# Antibody substitutions against a DUF3126 protein

A glutamine near the end of a helix, with an amide able to both donate and accept hydrogen bonds, marked this site on a DUF3126 domain-containing protein from Alphaproteobacteria. The binder was an antibody Fv, with its heavy chain (HC) and light chain (LC) each numbered sequentially. All structures and binding effects here were computed, not measured.

Target: MTPTEIEKLQRFLRQTFGNHGITLARRPEATDSAEFQINGETFGAVYKDEDEGELSYNVQMTVLSEDLD

Starting design: VH: QVQLLESGAVLARPGTSVKISCKASGFKARVYIDHWVKQRPGQGLEWIGGNHSLNGKTMYDPKFQGRVTITADTSTSTVFMELSSLRSEDTAVYYCARKDANSRFYWGQGTLVTVSS VL: DIQMTQSPSSLSASVGDRVTITCKASQDIYDELSWYQQKPEKAPKSLIYYADHLADGVPSRFSGSGSGTDYTLTISSLQPEDFATYYCLQSNFTTGTFGGGTKVEIK

The two are predicted to dock like this:
């Protein structure tokens, strides 16, 4: 993902969830993904999906069972 | 190709209400924030309130709190602003404006509201 | 409530001058600041969004800068069509606050 794509996605997520603590961090080796962070803590990833010629982005968040206790 | 089209000018008496419509066309995105803005003759722009399309959060400037209501009808792509208990200082042009996910704003043409006895 | 202080309230300038207009927010607005040009009896026209992004069709002599609480609009070489009133707007989430405006007049 380009820096411009990451900036747009980050603005979208911040605006949608009302939280400026949301950041998308680039990984040097990962061209089509970024880490999804809240206040510097990684909770998942965002993946670029171009399958079937349709562009979309998948936001994935991992919830550990111990955090539900 | 995107457009915000506001309803026509209004003549109103003090103490009554006005409801202005703002119809959106050509917009594809589902996430945006619709704002309403007041401008008295010869004066600056004044923010009235905003409404988020997805989470429904609505905020108003304290000066208008209690007299203004912003609503939306997604089936007709129309947002509304209703201002009650009209006074002479409510004579102004009222703009709707839409902020998209890239923080870009699109403006309606303005609706003149004249409040006179 | 976020307060916006725009300076100056007016200025006189000549064609070719460099003009700077500032807006200061009472708290961090996370670059959710936009700049508008308005001519009499017209709707505001977008110049800059997200602090420093040039809106489509706006000449490159316009630029925005700043972060946090302090933001600046610059016109590098004033043209005859640039005499107008300029406003900043903070639009953090569903809130909004306009600066007081800056009227740019012919010297």
């Amino acid at each position: 993902m380009t820096p411009t794509e990451i900036e747009k996605l980050q603005r979208f997520l911040r605006q949608t969830f009302g939280n400026h603590g949301i950041t998308l961090a680039r990984r040097p080796e990962a061209t089509d993904s970024a880490e999804f962070q809240i206040n510097g803590e990684t909770f998942g990833a965002v993946y670029k999906d171009e399958d079937e010629g349709e562009l979309s982005y998948n936001v994935q968040m991992t919830v550990l069972s111990e955090d539900l206790d | 190709q995107v457009q915000l089209l506001e309803s026509g000018a209004v003549l109103a008496r003090p103490g009554t209400s006005v409801k202005i419509s703002c119809k959106a066309s050509g917009f594809k995105a589902r996430v945006y924030i619709d704002h309403w803005v007041k401008q008295r003759p010869g004066q600056g722009l004044e923010w009235i309130g905003g409404n988020h399309s997805l989470n429904g959060k609505t905020m108003y400037d304290p000066k208008f709190q209690g007299r203004v209501t912003i609503t939306a009808d997604t089936s007709t792509s129309t947002v509304f602003m209703e201002l009650s208990s009209l006074r002479s200082e409510d004579t102004a042009v009222y703009y709707c404006a839409r902020k998209d996910a890239n923080s870009r704003f699109y403006w309606g043409q303005g609706t003149l509201v004249t409040v006179s006895s | 409530d976020i307060q916006m202080t725009q300076s100056p309230s007016s200025l006189s300038a000549s064609v070719g001058d460099r003009v700077t207009i500032t807006c200061k927010a009472s708290q961090d607005i996370y670059d959710e600041l936009s700049w508008y040009q308005q001519k009499p009896e017209k709707a505001p026209k977008s110049l800059i969004y997200y602090a420093d992004h040039l809106a489509d069709g706006v000449p490159s002599r316009f630029s925005g800068s700043g972060s946090g609480t302090d933001y600046t609009l610059t016109i590098s070489s004033l043209q005859p069509e640039d005499f107008a009133t300029y406003y900043c707007l903070q639009s953090n989430f569903t809130t909004g606050t306009f600066g007081g405006g800056t009227k740019v007049e012919i010297k």

The site comprised target E7, K8, R11, F12, R14, Q15 and T16 in helix, and G18, N19 and H20 in the following loop. Initially, the HC met R11, F12 and Q15, while the LC reached E7, R11, Q15 and the loop. Each trial was compared with the best design so far, the parent sequence.

## Trial 1: HC A101P, HC N102L, LC H53Y

HC A101P, HC N102L and LC H53Y were together expected to enhance affinity, and were carried forward. In CDR-H3, proline kept alanine's contact with target F12 and may have stiffened the loop. Asparagine had hydrogen-bonded to target R11; leucine did so through its backbone while lying against K8 and R11, whose long stems suit nonpolar neighbours. LC Y53 preserved the bond to target E7, and HC D100 gained a backbone bond to Q15.

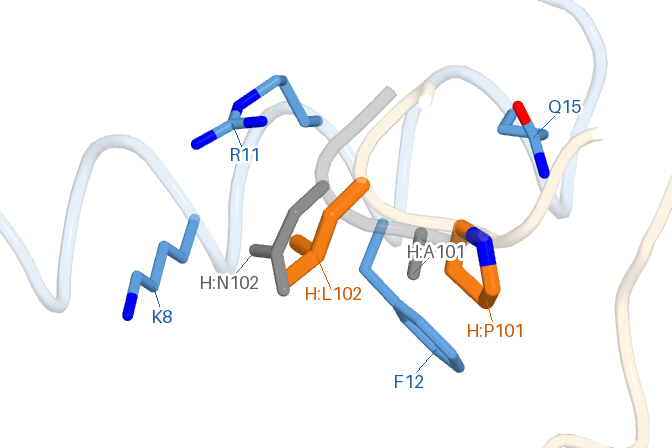
HC N102L and A101P beside target K8, R11, F12 and Q15, with old side chains gray, new ones orange and target residues blue. Dashes in these pictures mark polar contacts in a single prediction; a bond that most other predictions lack is treated as absent in the text.

## Trial 2: HC P101N, LC F93E

With HC P101N and LC F93E, the design was predicted to bind far worse. No reliable complex emerged. Proline had rested on target F12, and the CDR-L3 phenylalanine had covered Q15 and G18 through H20, so polar replacements plausibly weakened both patches.

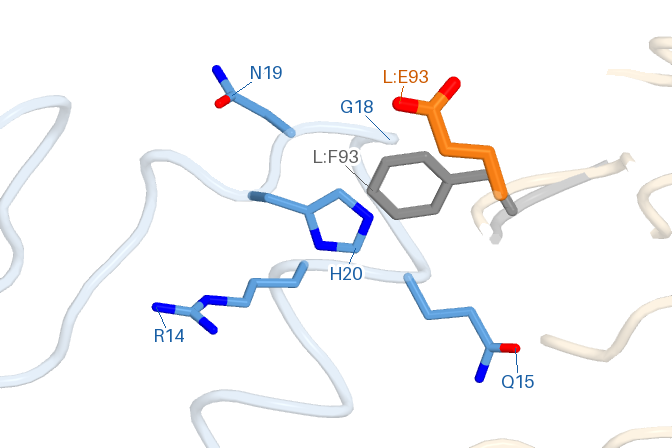
LC F93E beside target R14, Q15, G18, N19 and H20.

## Trial 3: HC V31S, HC K99I

The pair HC V31S and K99I underperformed in silico. In CDR-H1, valine had leaned against target T16, which the smaller serine hardly reached. Position 99 only grazed target Q15 with either side chain, making lost packing at 31 the more visible, though unproven, explanation.

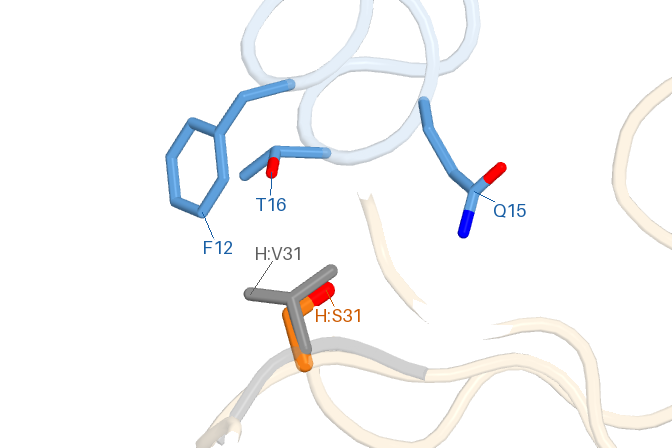
HC V31S near target F12, Q15 and T16.

## Trial 4: HC V31L, HC L54M

HC V31L with L54M was expected to reduce affinity sharply. Leucine added target F12 to valine's T16 contact, but methionine in CDR-H2 lost the faint touch on T16, and HC H52 lost its hydrogen bond to the Q15 backbone. The new side chains may have shifted these neighbouring loops.

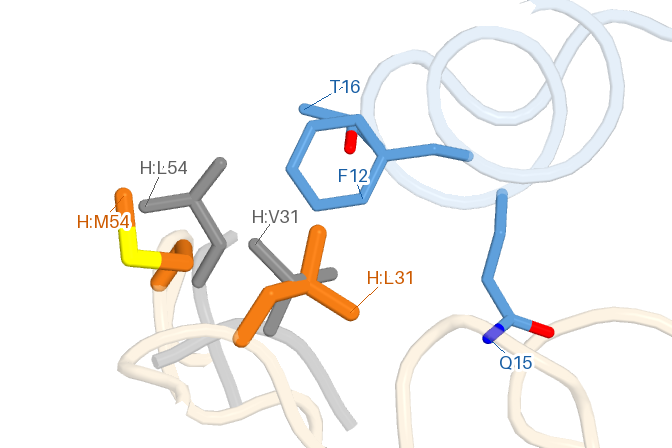
HC V31L and L54M near target F12, Q15 and T16.

## Trial 5: HC L54F, LC Y30R, LC Y50F

Combining HC L54F, LC Y30R and LC Y50F gave a design predicted to bind much worse. Its placement was uncertain. The changes removed a ring from against target H20, added bulk near T16 and took the hydroxyl from a ring beside R11; their effects could not be separated.

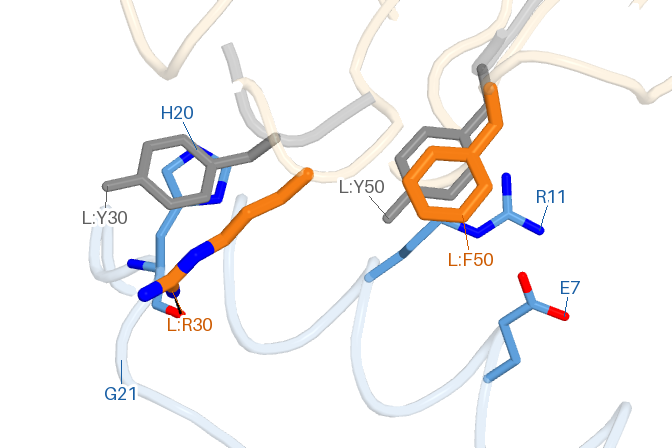
LC Y50F and Y30R with target E7, R11, H20 and G21.

## Trial 6: LC Y50R, LC N92T

LC Y50R and N92T underperformed badly in silico. The complex could not be modelled convincingly. Arginine replaced the CDR-L2 ring against target R11, possibly causing charge repulsion, while threonine replaced an asparagine that had hydrogen-bonded to H20.

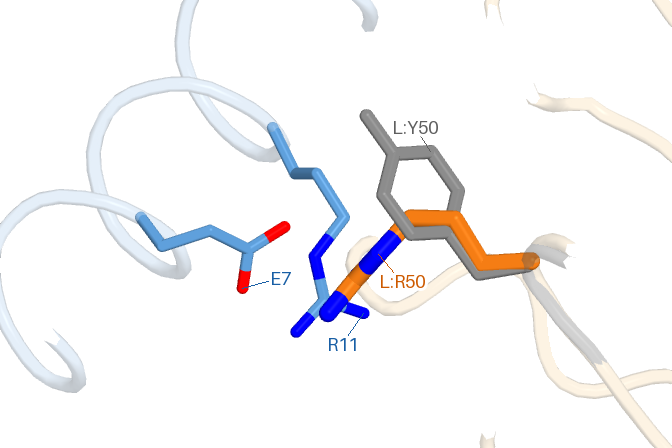
LC Y50R near target E7 and R11, with the variant laid onto the parent's pose.

## Trial 7: HC Y32R, HC L54Y, HC S103K

HC Y32R, L54Y and S103K were expected to reduce affinity greatly. No dependable arrangement was found, and the old contacts explained little, having been marginal ones with target Q15, T16 and R11, respectively. Added positive charge near R11 was one possible liability.

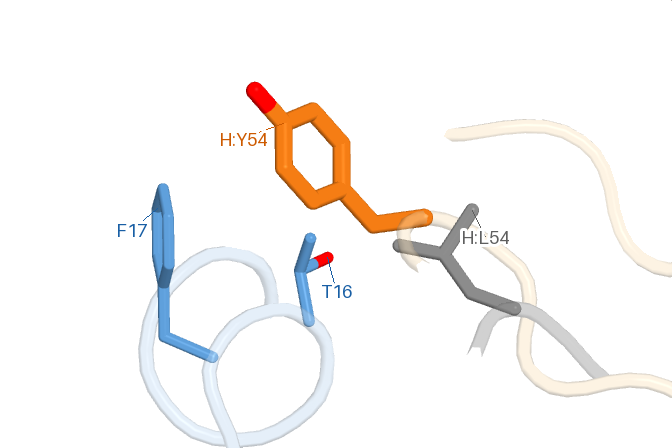
HC L54Y near target T16 and F17.

## Trial 8: HC L102Q, LC E32Q

HC L102Q plus LC E32Q was predicted to bind about as well as the parent sequence, which stayed in place. Like leucine, glutamine lay along target K8 and bonded to R11, and it added a hydrogen bond to the K8 backbone. LC position 32 still only brushed target H20. LC Y53 gained a bond to R11 while LC F93 lost Q15, perhaps an even trade.

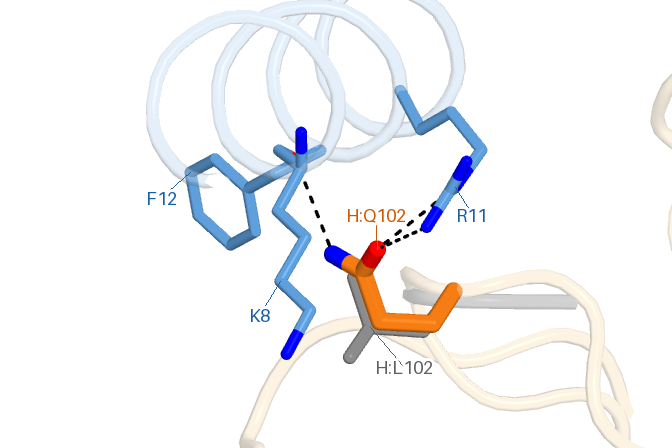
HC L102Q beside target K8, R11 and F12.

## Trial 9: HC L54I, LC Y30F, LC Y50D

The variant carrying HC L54I, LC Y30F and LC Y50D underperformed by a wide margin in silico. Aspartate formed a salt bridge with target R11 where tyrosine had packed, but HC L102 lost its hold on that arginine. LC F30 retained the target H20 contact, and HC I54 drifted from T16. An exposed salt bridge may have been poor compensation for the lost enclosure of R11.

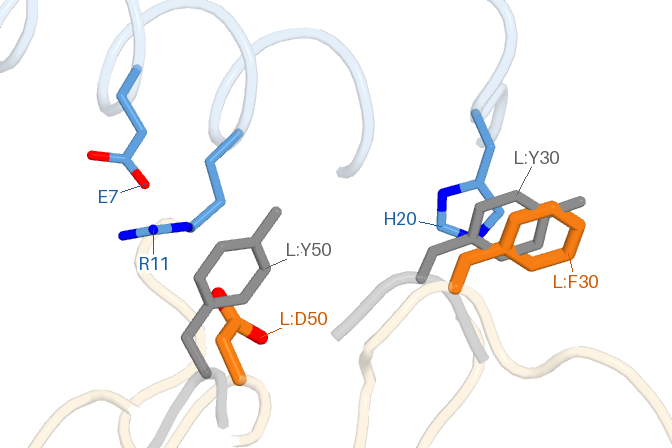
LC Y50D and Y30F with target E7, R11 and H20.

## Trial 10: HC P101N, LC Y30F, LC F93R

HC P101N, LC Y30F and LC F93R were predicted to bind far worse. The binding mode was unresolved. As in trial 2, both the proline on target F12 and the ring over the target loop were replaced, so neither could be blamed alone.

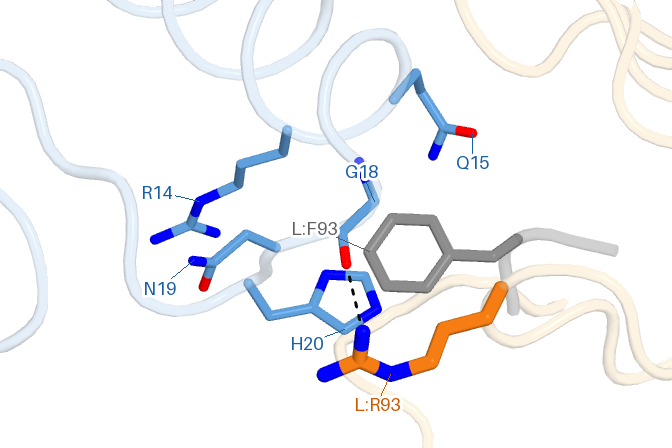
LC F93R beside target R14, Q15, G18, N19 and H20.

## Trial 11: HC V31T, HC P101E, LC Y53H

HC V31T, HC P101E and LC Y53H were expected to leave affinity essentially unchanged, and were not kept. Threonine, shaped like valine, retained target T16, hydrogen-bonded to it and reached Q15. Glutamate still lay against F12, showing that proline was not indispensable. Histidine bonded to R11, where tyrosine had bonded to E7. Target Q15 gained bonds from HC S103 and LC E32 but lost HC I33 and D100.

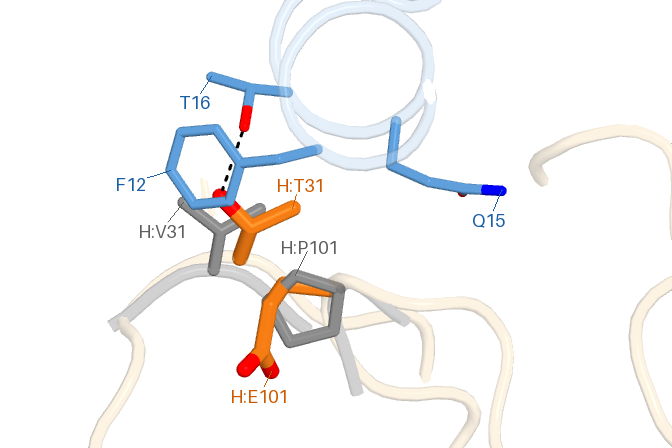
HC V31T and P101E near target F12, Q15 and T16.

## Trial 12: LC Y49F, LC N92D, LC F93M

LC Y49F, N92D and F93M underperformed the parent sequence in silico. Framework position 49 remained at the fringe of target R11, and aspartate kept asparagine's bond to H20. Methionine held Q15 and G18 but gave up N19 and H20, suggesting that a flexible chain covered this loop less well than a flat ring.

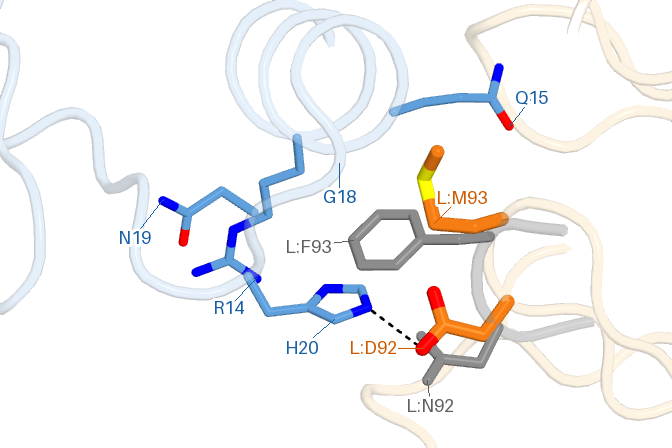
LC F93M and N92D beside target R14, Q15, G18, N19 and H20.

## Trial 13: HC S103Q, LC A55E, LC N92V

With HC S103Q, LC A55E and LC N92V, the design was predicted to bind better and became the parent sequence. Serine had only skimmed target R11, whereas the longer glutamine hydrogen-bonded to Q15. Valine surrendered the bond to target H20, but LC E32 took it over. LC position 55 made no lasting contact either way. The added amide pairing plausibly helped, though it was not tested alone.

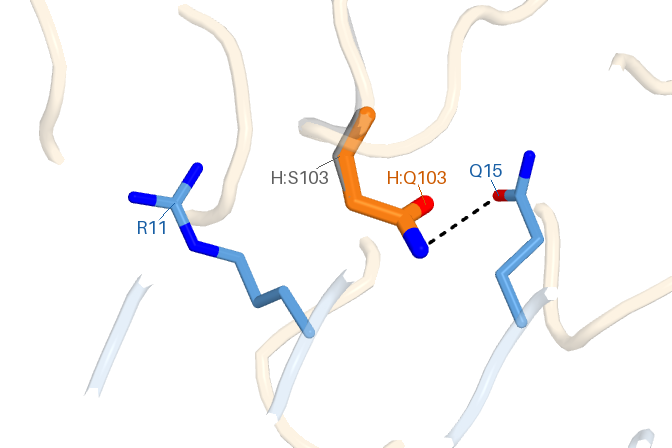
HC S103Q beside target R11 and Q15.

## Trial 14: HC V31N, HC K99Q, HC L102D

HC V31N, K99Q and L102D were expected to reduce affinity substantially. Aspartate exchanged leucine's packing for salt bridges with target K8 and R11, position 31 moved from T16 to F12, and position 99 stayed peripheral. Meanwhile, HC D100 and Q103 lost their bonds to Q15, and HC P101 left F12. Charge pairing apparently could not offset a disturbed CDR-H3.

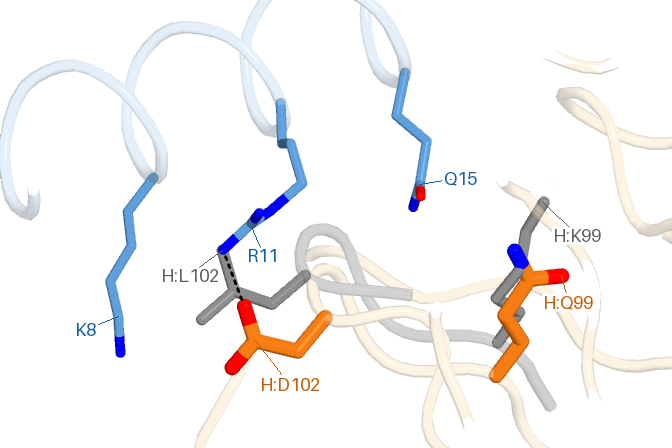
HC L102D and K99Q near target K8, R11 and Q15.

## Trial 15: LC D31N, LC Y50F

LC D31N with Y50F outperformed the parent sequence in silico and was carried forward. Position 31 had no stable target contact before or after. Phenylalanine kept a ring against target R11, which gained hydrogen bonds from HC Q103 and LC Y53. Removing the hydroxyl may have let these neighbours close in. The result also suggested that trial 5 had suffered from its other substitutions.

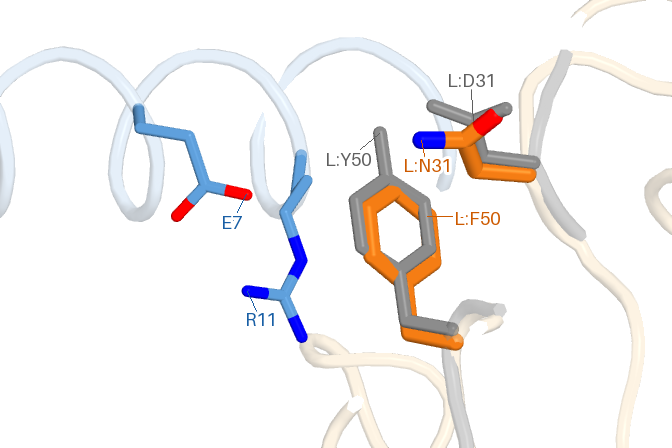
LC Y50F and D31N near target E7 and R11.

## Trial 16: HC P101L, HC L102F, LC F93W

HC P101L, HC L102F and LC F93W were predicted to bind much worse. No trustworthy complex was obtained. All enlarged side chains already in contact with the target, at F12, at K8 and R11, and from R14 into the loop, so crowding was a plausible cause.

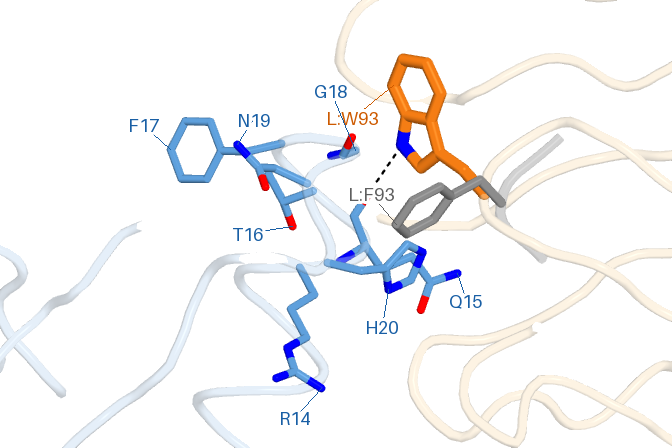
LC F93W beside target residues R14 through H20.

## The resulting design

The best design came from trial 15 and combined HC A101P, N102L and S103Q with LC D31N, Y50F, H53Y, A55E and N92V. It was predicted to bind far better than the start, with a confidently modelled interface.

Final design: VH: QVQLLESGAVLARPGTSVKISCKASGFKARVYIDHWVKQRPGQGLEWIGGNHSLNGKTMYDPKFQGRVTITADTSTSTVFMELSSLRSEDTAVYYCARKDPLQRFYWGQGTLVTVSS VL: DIQMTQSPSSLSASVGDRVTITCKASQDIYNELSWYQQKPEKAPKSLIYFADYLEDGVPSRFSGSGSGTDYTLTISSLQPEDFATYYCLQSVFTTGTFGGGTKVEIK

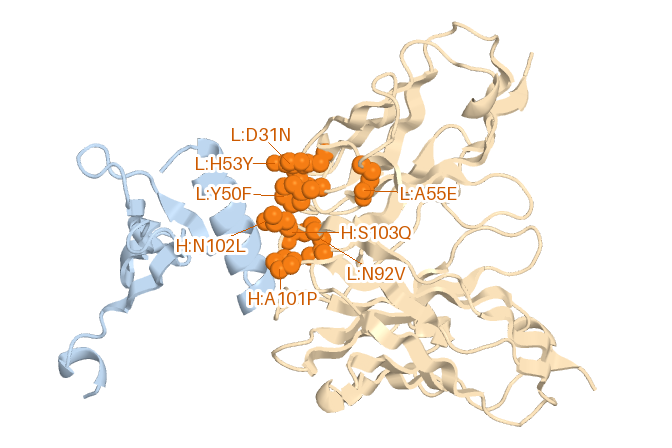
The whole final complex, with the target pale blue, the binder pale orange and side chains differing from the start as orange spheres.

## What the target wanted

The predictions favored surrounding target R11 with packing and neutral hydrogen-bond partners: a ring at LC 50, leucine or glutamine at HC 102, and LC Y53 and HC Q103, which also bonded to E7 and Q15, respectively. Target Q15 was further held by HC I33, H52 and the D100 backbone. Proline suited HC 101 against F12, with glutamate tolerated, and valine or threonine suited HC 31 against T16. The target loop was best served by phenylalanine at LC 93, with LC Y30 and E32 at H20.

Designs fared poorly in silico when they put aspartate at LC 50 or HC 102, added positive charge near R11, enlarged already fitted side chains, or replaced LC F93 or HC L54. Because substitutions always came in groups, these cautions remained inferences.